Side-chain edits to an antibody Fv against a Bradyrhizobium helix-turn-helix protein

An arginine next to a tyrosine, in a loop neighbouring a helical surface, was the most distinctive residue of the site on the target, a helix-turn-helix protein from Bradyrhizobium. The binder was an antibody Fv, made of the variable domains of a heavy chain (HC) and a light chain (LC). Nothing was assayed, and all structures and effects on binding were computed.

Target sequence: MARWKQSWSEEDLNRLRKLAGTKPVTTIAKELGRTTGTVLAKAIEQKLPVIYRNERTPQRQAAR

Starting design: VH: EVKLEESGGGLVQPGGSMKLSCVASGITFSKTYASWVRQSPEKGLEWVAEIKTKSDGSATHYAASVKGRFTISRDDSKSSVYLQMNNLRPEDTGIYYCTTTDYYQGFSEYWGQGTSLTVSS VL: DIVLTQSPASLAVSLGQRATISCRASESDDGDIDLAMNWFQQRPGQPPKLLIYADDALESGVPARFSGSGSGTDFSLNIHPMEEDDTAMYFCQQFSQLPITFGGGTKLEIK

Predicted starting complex, target first:
Amino acid sequence: MARWKQSWSEEDLNRLRKLAGTKPVTTIAKELGRTTGTVLAKAIEQKLPVIYRNERTPQRQAAR
Amino acid sequence: EVKLEESGGGLVQPGGSMKLSCVASGITFSKTYASWVRQSPEKGLEWVAEIKTKSDGSATHYAASVKGRFTISRDDSKSSVYLQMNNLRPEDTGIYYCTTTDYYQGFSEYWGQGTSLTVSS
Amino acid sequence: DIVLTQSPASLAVSLGQRATISCRASESDDGDIDLAMNWFQQRPGQPPKLLIYADDALESGVPARFSGSGSGTDFSLNIHPMEEDDTAMYFCQQFSQLPITFGGGTKLEIK
């Protein structure tokens, strides 16, 4: 809630719209310099897709 | 008002089998991931298995400790998730919780009351 | 696997004071996985109940005296002011990577 007073510029919203659905919400939060909960709340408000899970495959095994 | 109700637990000997069931109400079950999580004094909370939505291919994932012995399945027409447990071991003893989670429109997760499993001679 | 280490294991707090519970995540995969941390409350004889998700988002119906913070590998749950109903076990959980893992729990009680 410390960010309830912090506004989202149209530029910030456009960045969120481009990133949503392509990366986990935690990664988006890091790129935008905002908390994860704040980014999630805005994405829900804007009806944007949210990803929580990192579906990672071990890359060392595949390199063989 | 979301309600998850597990059933099927009890006392079973090592090497035995048991099937757990969980019925969900008050949610659109077909749009949630369903999971089983168990709890014991020794190991605390331990995720056991998950099954994804049909739109995600109903993919299943298992904890290493149960892979090959346990099978999770779902029946969306009955709003139910199941856990078939074979070749049970004493370390499988615990309270088994059914959970449902929506990953795509924010985050929501509901837990049942749990059903007790005791694996003992 | 991501190991979550909670501290302290047990905590006694006077009414009206602040309780702080820590959760530290391992970096076992050499990865750049950005973790999201959830927090659960479990009262005796009851299932876990979600309090905080996505590090610092408050679940609906949870009092504002619960708050979450942290990022990377270090996360905290804060309860201020402490009330009698807060006597319970508290668990952190990461949902970011399979297998899903939980912290070992912190027992919180009134001093």

Residues were numbered sequentially along each chain, not by an antibody convention, and those without an HC or LC prefix belong to the target. In the starting model, R53 formed a salt bridge with HC E50 and both touched and hydrogen-bonded to HC Y103. HC K52 paired with E55, while HC F107 and LC A54 lay against Y52. Around the helices, LC D34 engaged T27 and K30, LC A36 met T26, LC Y53 rested on L40, and LC D56 contacted T35 and the G37 backbone. Each candidate was built on and compared with the best design so far, called the parent.

The first candidate, combining HC Y103I and LC A57L, was predicted to perform better against the target than the parent. In CDR-H3, isoleucine gave up the tyrosine's contacts with R53 and settled against Y52. In CDR-L2, leucine reached G37, L40 and A41, where alanine had made no lasting contact. LC N38 gained a hydrogen bond to Y52, while LC A54 left Y52 and LC D56 lost its bond to G37. Added nonpolar contact may have helped, but neither edit was tested alone. Both were carried forward.

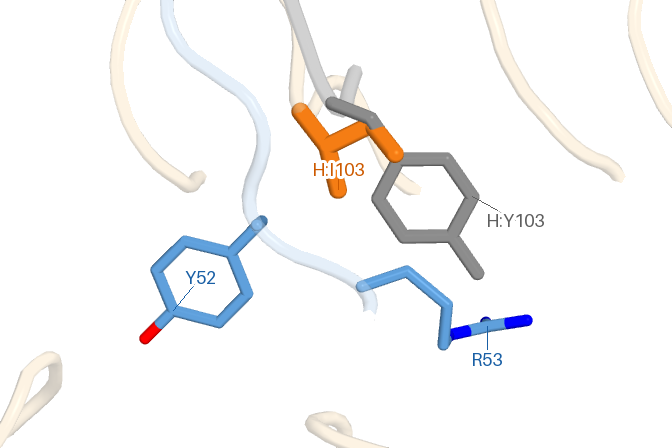
HC Y103I with target Y52 and R53, showing the old side chain in gray, the new one in orange and target residues in blue. Throughout, dashed lines are the polar contacts of just the one model drawn; the text follows the consensus of the predictions, so the two can differ.

LC S96T had no appreciable consequence for predicted complex formation. This CDR-L3 position hydrogen-bonded to N54 backbone to backbone before and after the edit, which probably left little role for threonine's extra methyl group. The parent was retained.

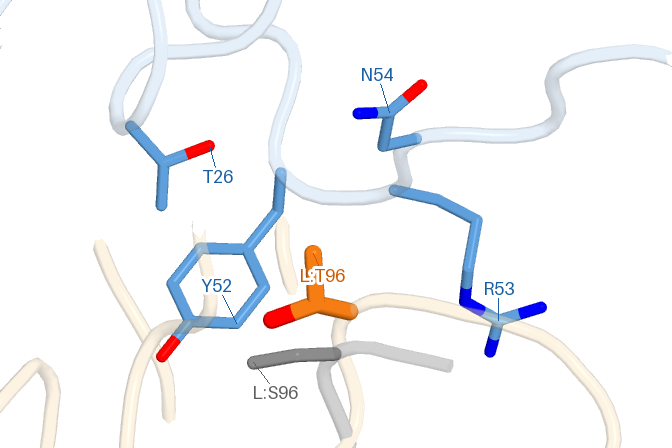
LC S96T with target T26, Y52, R53 and N54.

The LC A36L candidate was modelled as associating with the target more readily than the parent. In the parent, this CDR-L1 alanine touched Y52, whereas leucine spanned both Y52 and the helical T36. LC D55 gained a hydrogen bond to T36, although LC N38 lost its bond to Y52 and LC L98 moved off R53. The larger nonpolar side chain plausibly filled space between the target's loop and helix. This candidate became the parent.

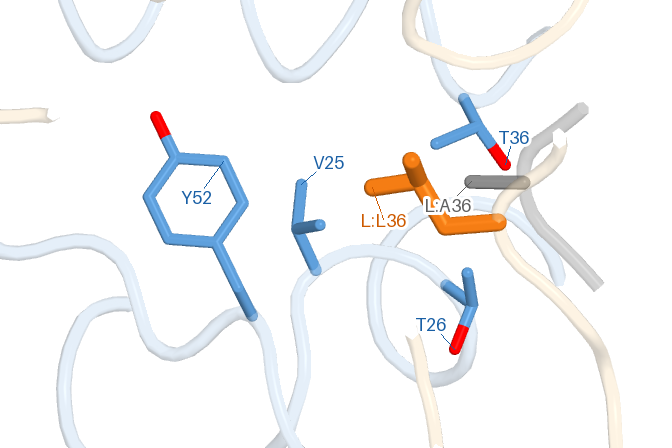
LC A36L with target V25, T26, T36 and Y52.

In the presence of HC Y33W, predicted binding appeared unaffected. The CDR-H1 tyrosine had only grazed R53, and tryptophan lay more fully against it. Aromatic rings often pair well with arginine, but the added contact brought no evident benefit, and the edit was not kept.

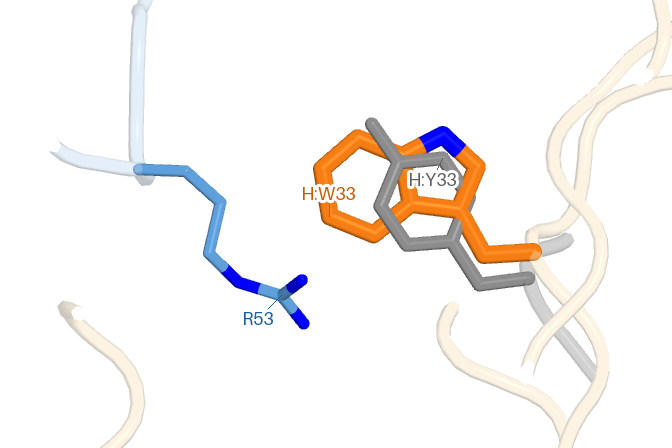
HC Y33W with target R53.

LC Q97N left predicted affinity about where it was. Glutamine in CDR-L3 had brushed R53 and N54, and the shorter asparagine formed a hydrogen bond to N54. Such a bond replaces bonds to water, which may explain why it yielded no net gain. The parent stood.

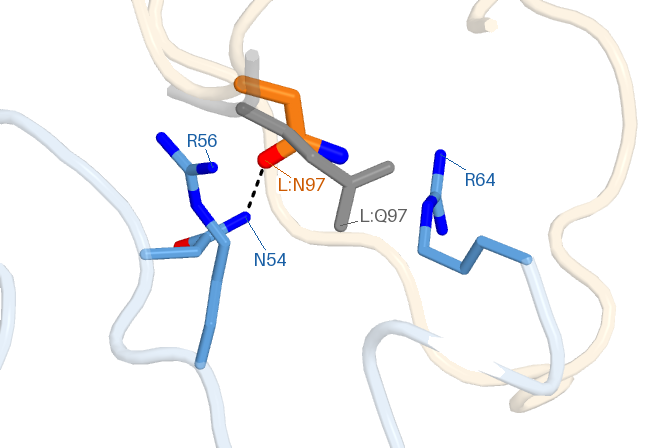
LC Q97N with target N54, R56 and R64.

The LC I100Y candidate looked like a far worse binder than the parent in the predictions. This CDR-L3 isoleucine had rested against R53, and tyrosine kept that contact while adding a hydrogen bond. LC D34 gained contact with T26 and LC L98 with R53, but LC L36 lost T36 and Y52, and the LC F95 backbone lost its bond to R53. The bulky ring seemed to disturb more than it contributed, and the edit was rejected.

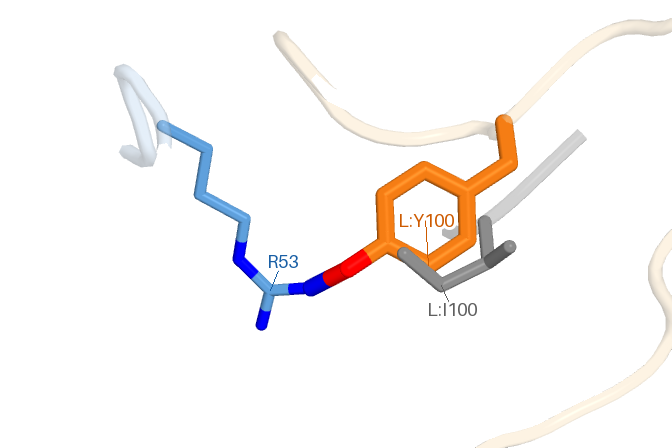
LC I100Y with target R53.

Against the target, the LC D56E candidate was computed to perform on par with the parent. The longer CDR-L2 side chain preserved aspartate's hydrogen bond to T35 and also reached G37, touching it and bonding to its backbone. Meanwhile, LC L36 and LC D55 lost their contacts with T36, and LC A54 lost its backbone bond to G37. Gains and losses apparently cancelled, and the aspartate stayed.

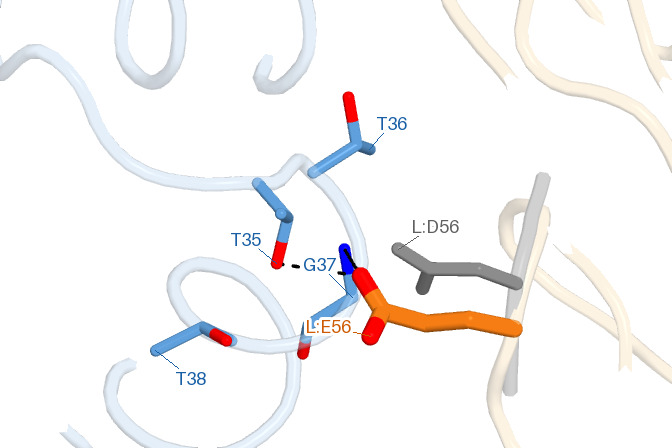
LC D56E with target T35, T36, G37 and T38.

HC T53N made essentially no difference to modelled complex formation. Neither threonine nor asparagine at this CDR-H2 position made a persistent contact with the target, consistent with a mild polar exchange outside the interface. It was not carried forward.

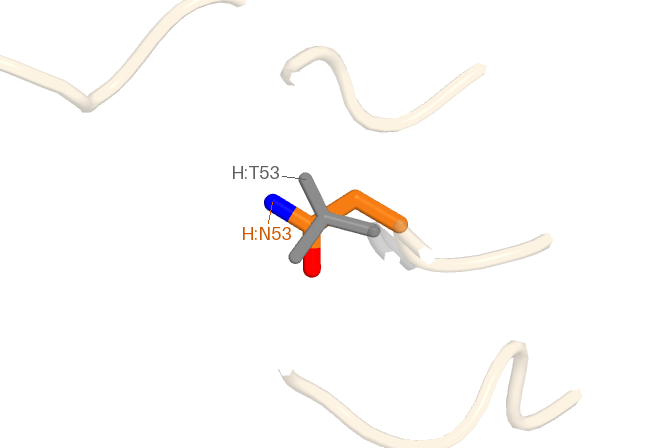
HC T53N, with no target residue near enough to be drawn.

The candidate carrying HC T101L and HC Y104G was predicted to associate far less readily than the parent. Neither CDR-H3 position had been in steady contact with the target, and afterwards only the leucine was, against Y52. HC Y33 also met Y52, and HC F107 reached L40 and V50. However, LC Y53 left L40, LC F95 no longer lay against R53, and LC D34 lost its backbone bond to T26. Leucine may have crowded the interface, or glycine may have loosened the loop, but the effects could not be separated. Both edits were discarded.

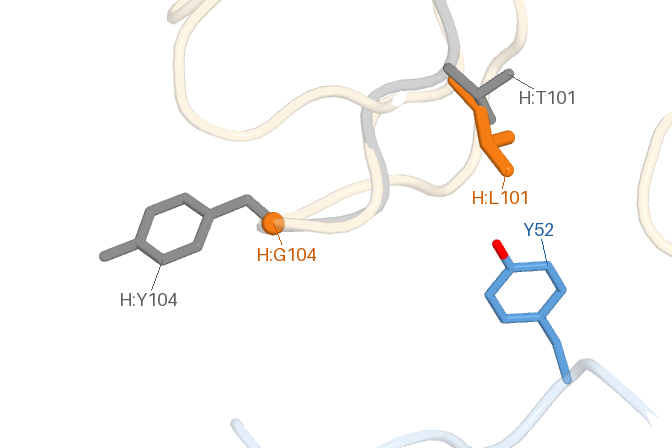
HC T101L and HC Y104G with target Y52.

With LC I100S present, computed binding appeared greatly diminished. Serine lost the isoleucine's contact with R53, and a new contact between LC L98 and that arginine did not compensate. Together with the tyrosine result, this suggested a need for a medium-sized nonpolar side chain, long enough to reach R53 without displacing its neighbours. Isoleucine was retained.

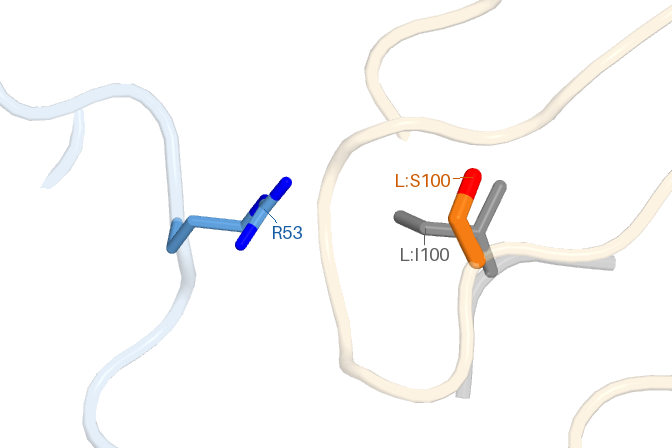
LC I100S with target R53.

LC F95G sharply lowered predicted affinity. In the parent, this CDR-L3 phenylalanine lay against both Y52 and R53, and its backbone hydrogen-bonded to R53. With glycine, the complex could not be modelled reliably, so no new contacts could be assigned. Removing the ring probably deprived the target loop of a supporting surface, and the edit was dropped.

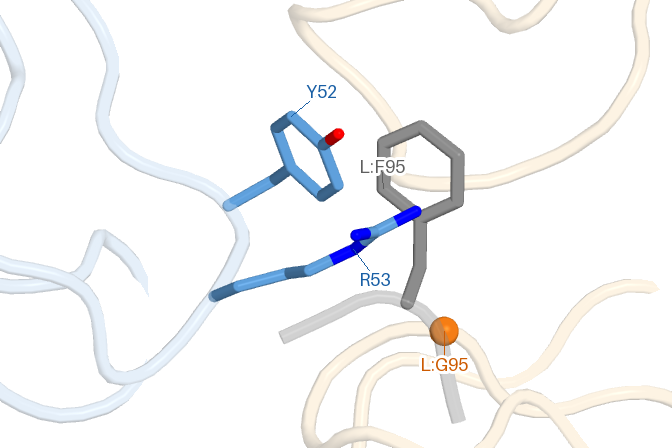
LC F95G with target Y52 and R53.

The candidate with HC Y33W and HC D56N looked like neither a better nor a worse predicted binder than the parent. Tryptophan again turned a glancing contact with R53 into a fuller one, while the CDR-H2 position had no stable target contact as either aspartate or asparagine. The result agreed with that for HC Y33W alone, and neither edit was kept.

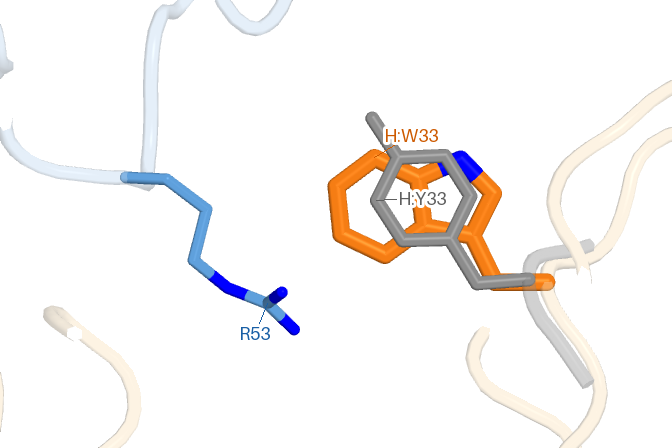
HC Y33W with target R53.

The HC E50Y candidate was predicted to perform far worse than the parent. The edit removed the CDR-H2 carboxylate that had formed a salt bridge with R53, and no dependable arrangement of the complex emerged. Loss of the arginine's charge partner was a likely cause, although tyrosine's bulk could also have contributed. The glutamate stayed.

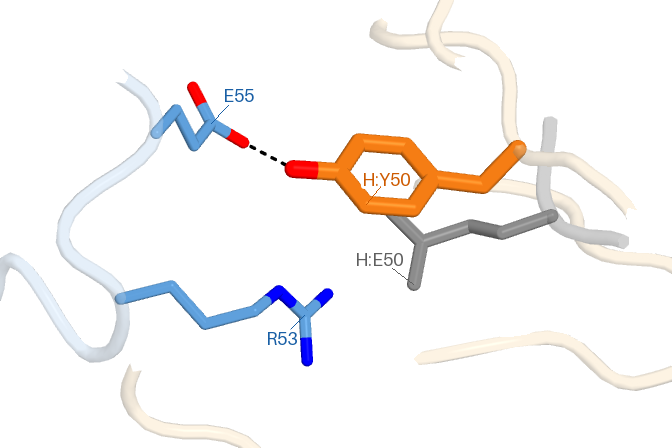
HC E50Y with target R53 and E55.

LC S96T, now made in the parent containing LC L36, again had little consequence for computed complex formation. The backbone bond to N54 persisted, and this time threonine also rested against that residue. The extra contact was apparently too minor to matter, and serine was retained.

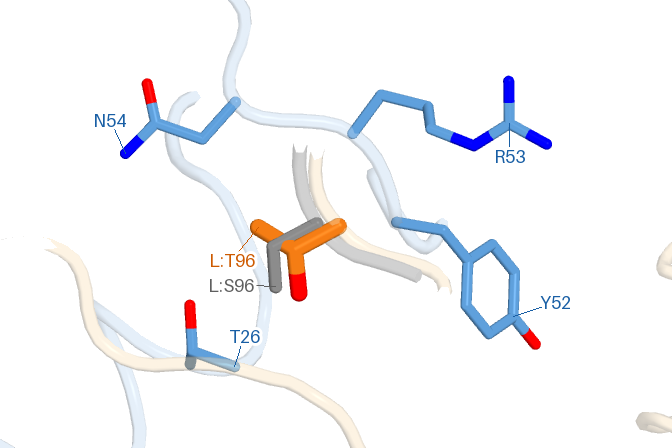
LC S96T with target T26, Y52, R53 and N54.

The LC D34I candidate was expected to associate about as readily as the parent. In CDR-L1, isoleucine kept the backbone hydrogen bond to T26 and exchanged the salt bridge with K30 for close contact with T26 and K30. Lysine has a long hydrocarbon stem below its charged tip, so nonpolar contact may have made up for the lost ion pair. The parent was unchanged.

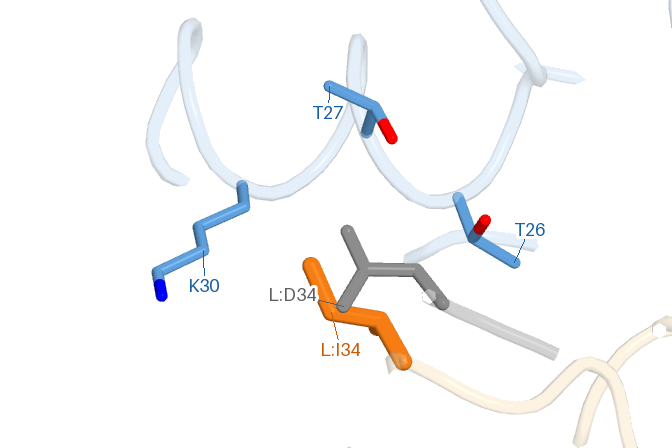
LC D34I with target T26, T27 and K30.

In the presence of HC I103P, modelled binding appeared much weaker. Proline touched Y52 as isoleucine had, and the only contact lost was between LC L36 and T36. That loss had also occurred with LC D56E without harm, so the contacts did not explain the result. Proline may have strained CDR-H3 by restricting its backbone, and it was not kept.

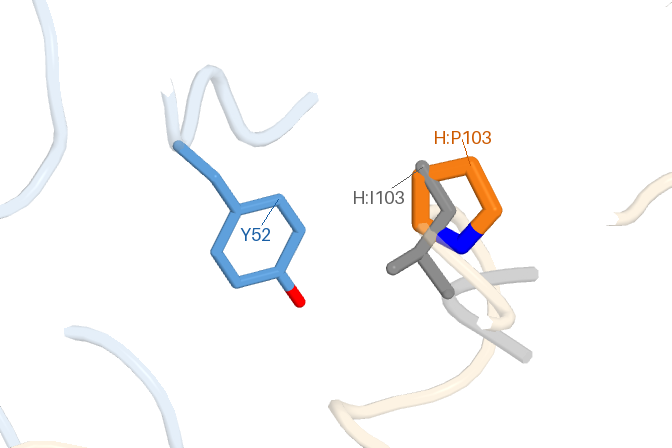
HC I103P with target Y52.

Together, HC T101L and LC F95G lowered predicted affinity by a wide margin. Glycine kept the backbone bond to R53 but lacked the ring's contacts with Y52 and R53. Leucine reached Y52, which threonine had not, and HC F107 gained L40, I44 and V50, while HC I103 left Y52. The new heavy-chain contacts seemed unable to replace the phenylalanine, whose removal had already been damaging alone. Both edits were rejected.

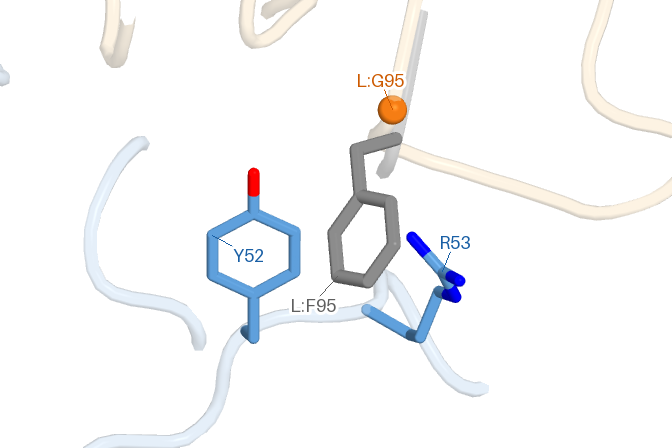
LC F95G with target Y52 and R53.

The candidate pairing HC T53N with LC F95G looked like a much poorer binder than the parent in the calculations. The threonine had made no lasting target contact, whereas the phenylalanine had supported Y52 and R53, and the edited Fv could not be placed on the target with confidence. The earlier single edits pointed to LC F95G as the probable cause. The parent was retained.

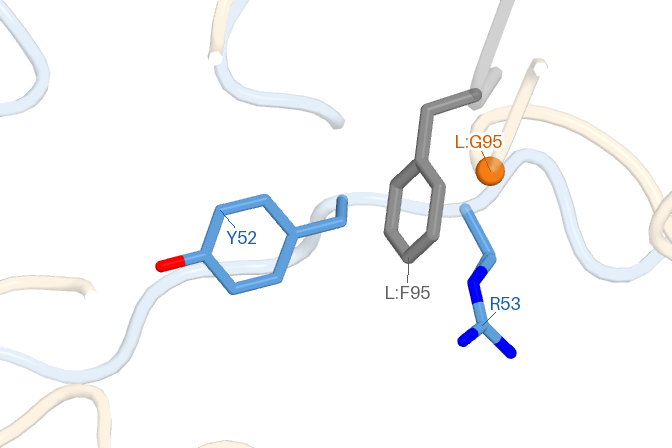
LC F95G with target Y52 and R53.

The best design overall carried HC Y103I, LC A57L and LC A36L. It was predicted to bind better than the starting design, and its interface was modelled with confidence.

Final design: VH: EVKLEESGGGLVQPGGSMKLSCVASGITFSKTYASWVRQSPEKGLEWVAEIKTKSDGSATHYAASVKGRFTISRDDSKSSVYLQMNNLRPEDTGIYYCTTTDIYQGFSEYWGQGTSLTVSS VL: DIVLTQSPASLAVSLGQRATISCRASESDDGDIDLLMNWFQQRPGQPPKLLIYADDLLESGVPARFSGSGSGTDFSLNIHPMEEDDTAMYFCQQFSQLPITFGGGTKLEIK

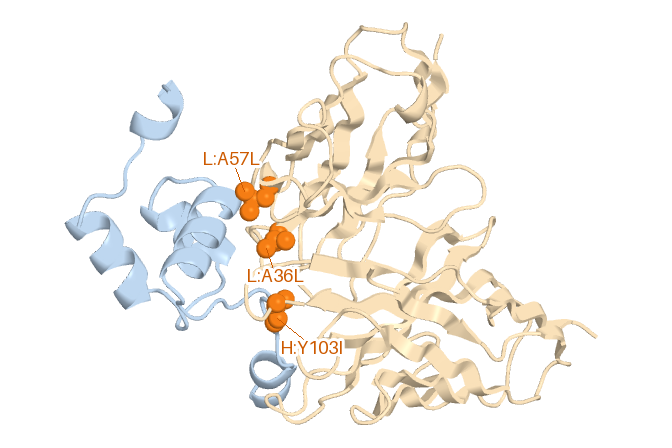
The whole final complex, with the target in pale blue, the binder in pale orange and the side chains that differ from the start as orange spheres.

Overall, the predictions favored a binder that surrounded the target's Y52 and R53 with nonpolar side chains and gave the arginine an acidic partner. At R53, this meant glutamate at HC 50, a medium-sized aliphatic residue at LC 100, and a phenylalanine ring at LC 95 that also met Y52. Leucine at LC 36, bridging Y52 and T36, was the only improvement traced to a single edit. Isoleucine at HC 103, against Y52, and leucine at LC 57, against G37, were favored as a pair. The final model also placed HC F107 on Y52 and LC Y53 on L40, with salt bridges from HC K52 to E55 and from LC D30 to R60, although these positions were never varied.

The predictions tolerated the alternatives tried at HC 33, HC 53, HC 56, LC 34, LC 56, LC 96 and LC 97, but did not reward added hydrogen bonds or contact there. They argued against removing the ring at LC 95, replacing the acid at HC 50 with tyrosine, putting a small polar or bulky aromatic residue at LC 100, introducing proline at HC 103, or combining HC T101L with HC Y104G. What they favored was moderate added aliphatic bulk near Y52 and the adjacent helix, with HC E50, LC F95 and LC I100 left in place around R53.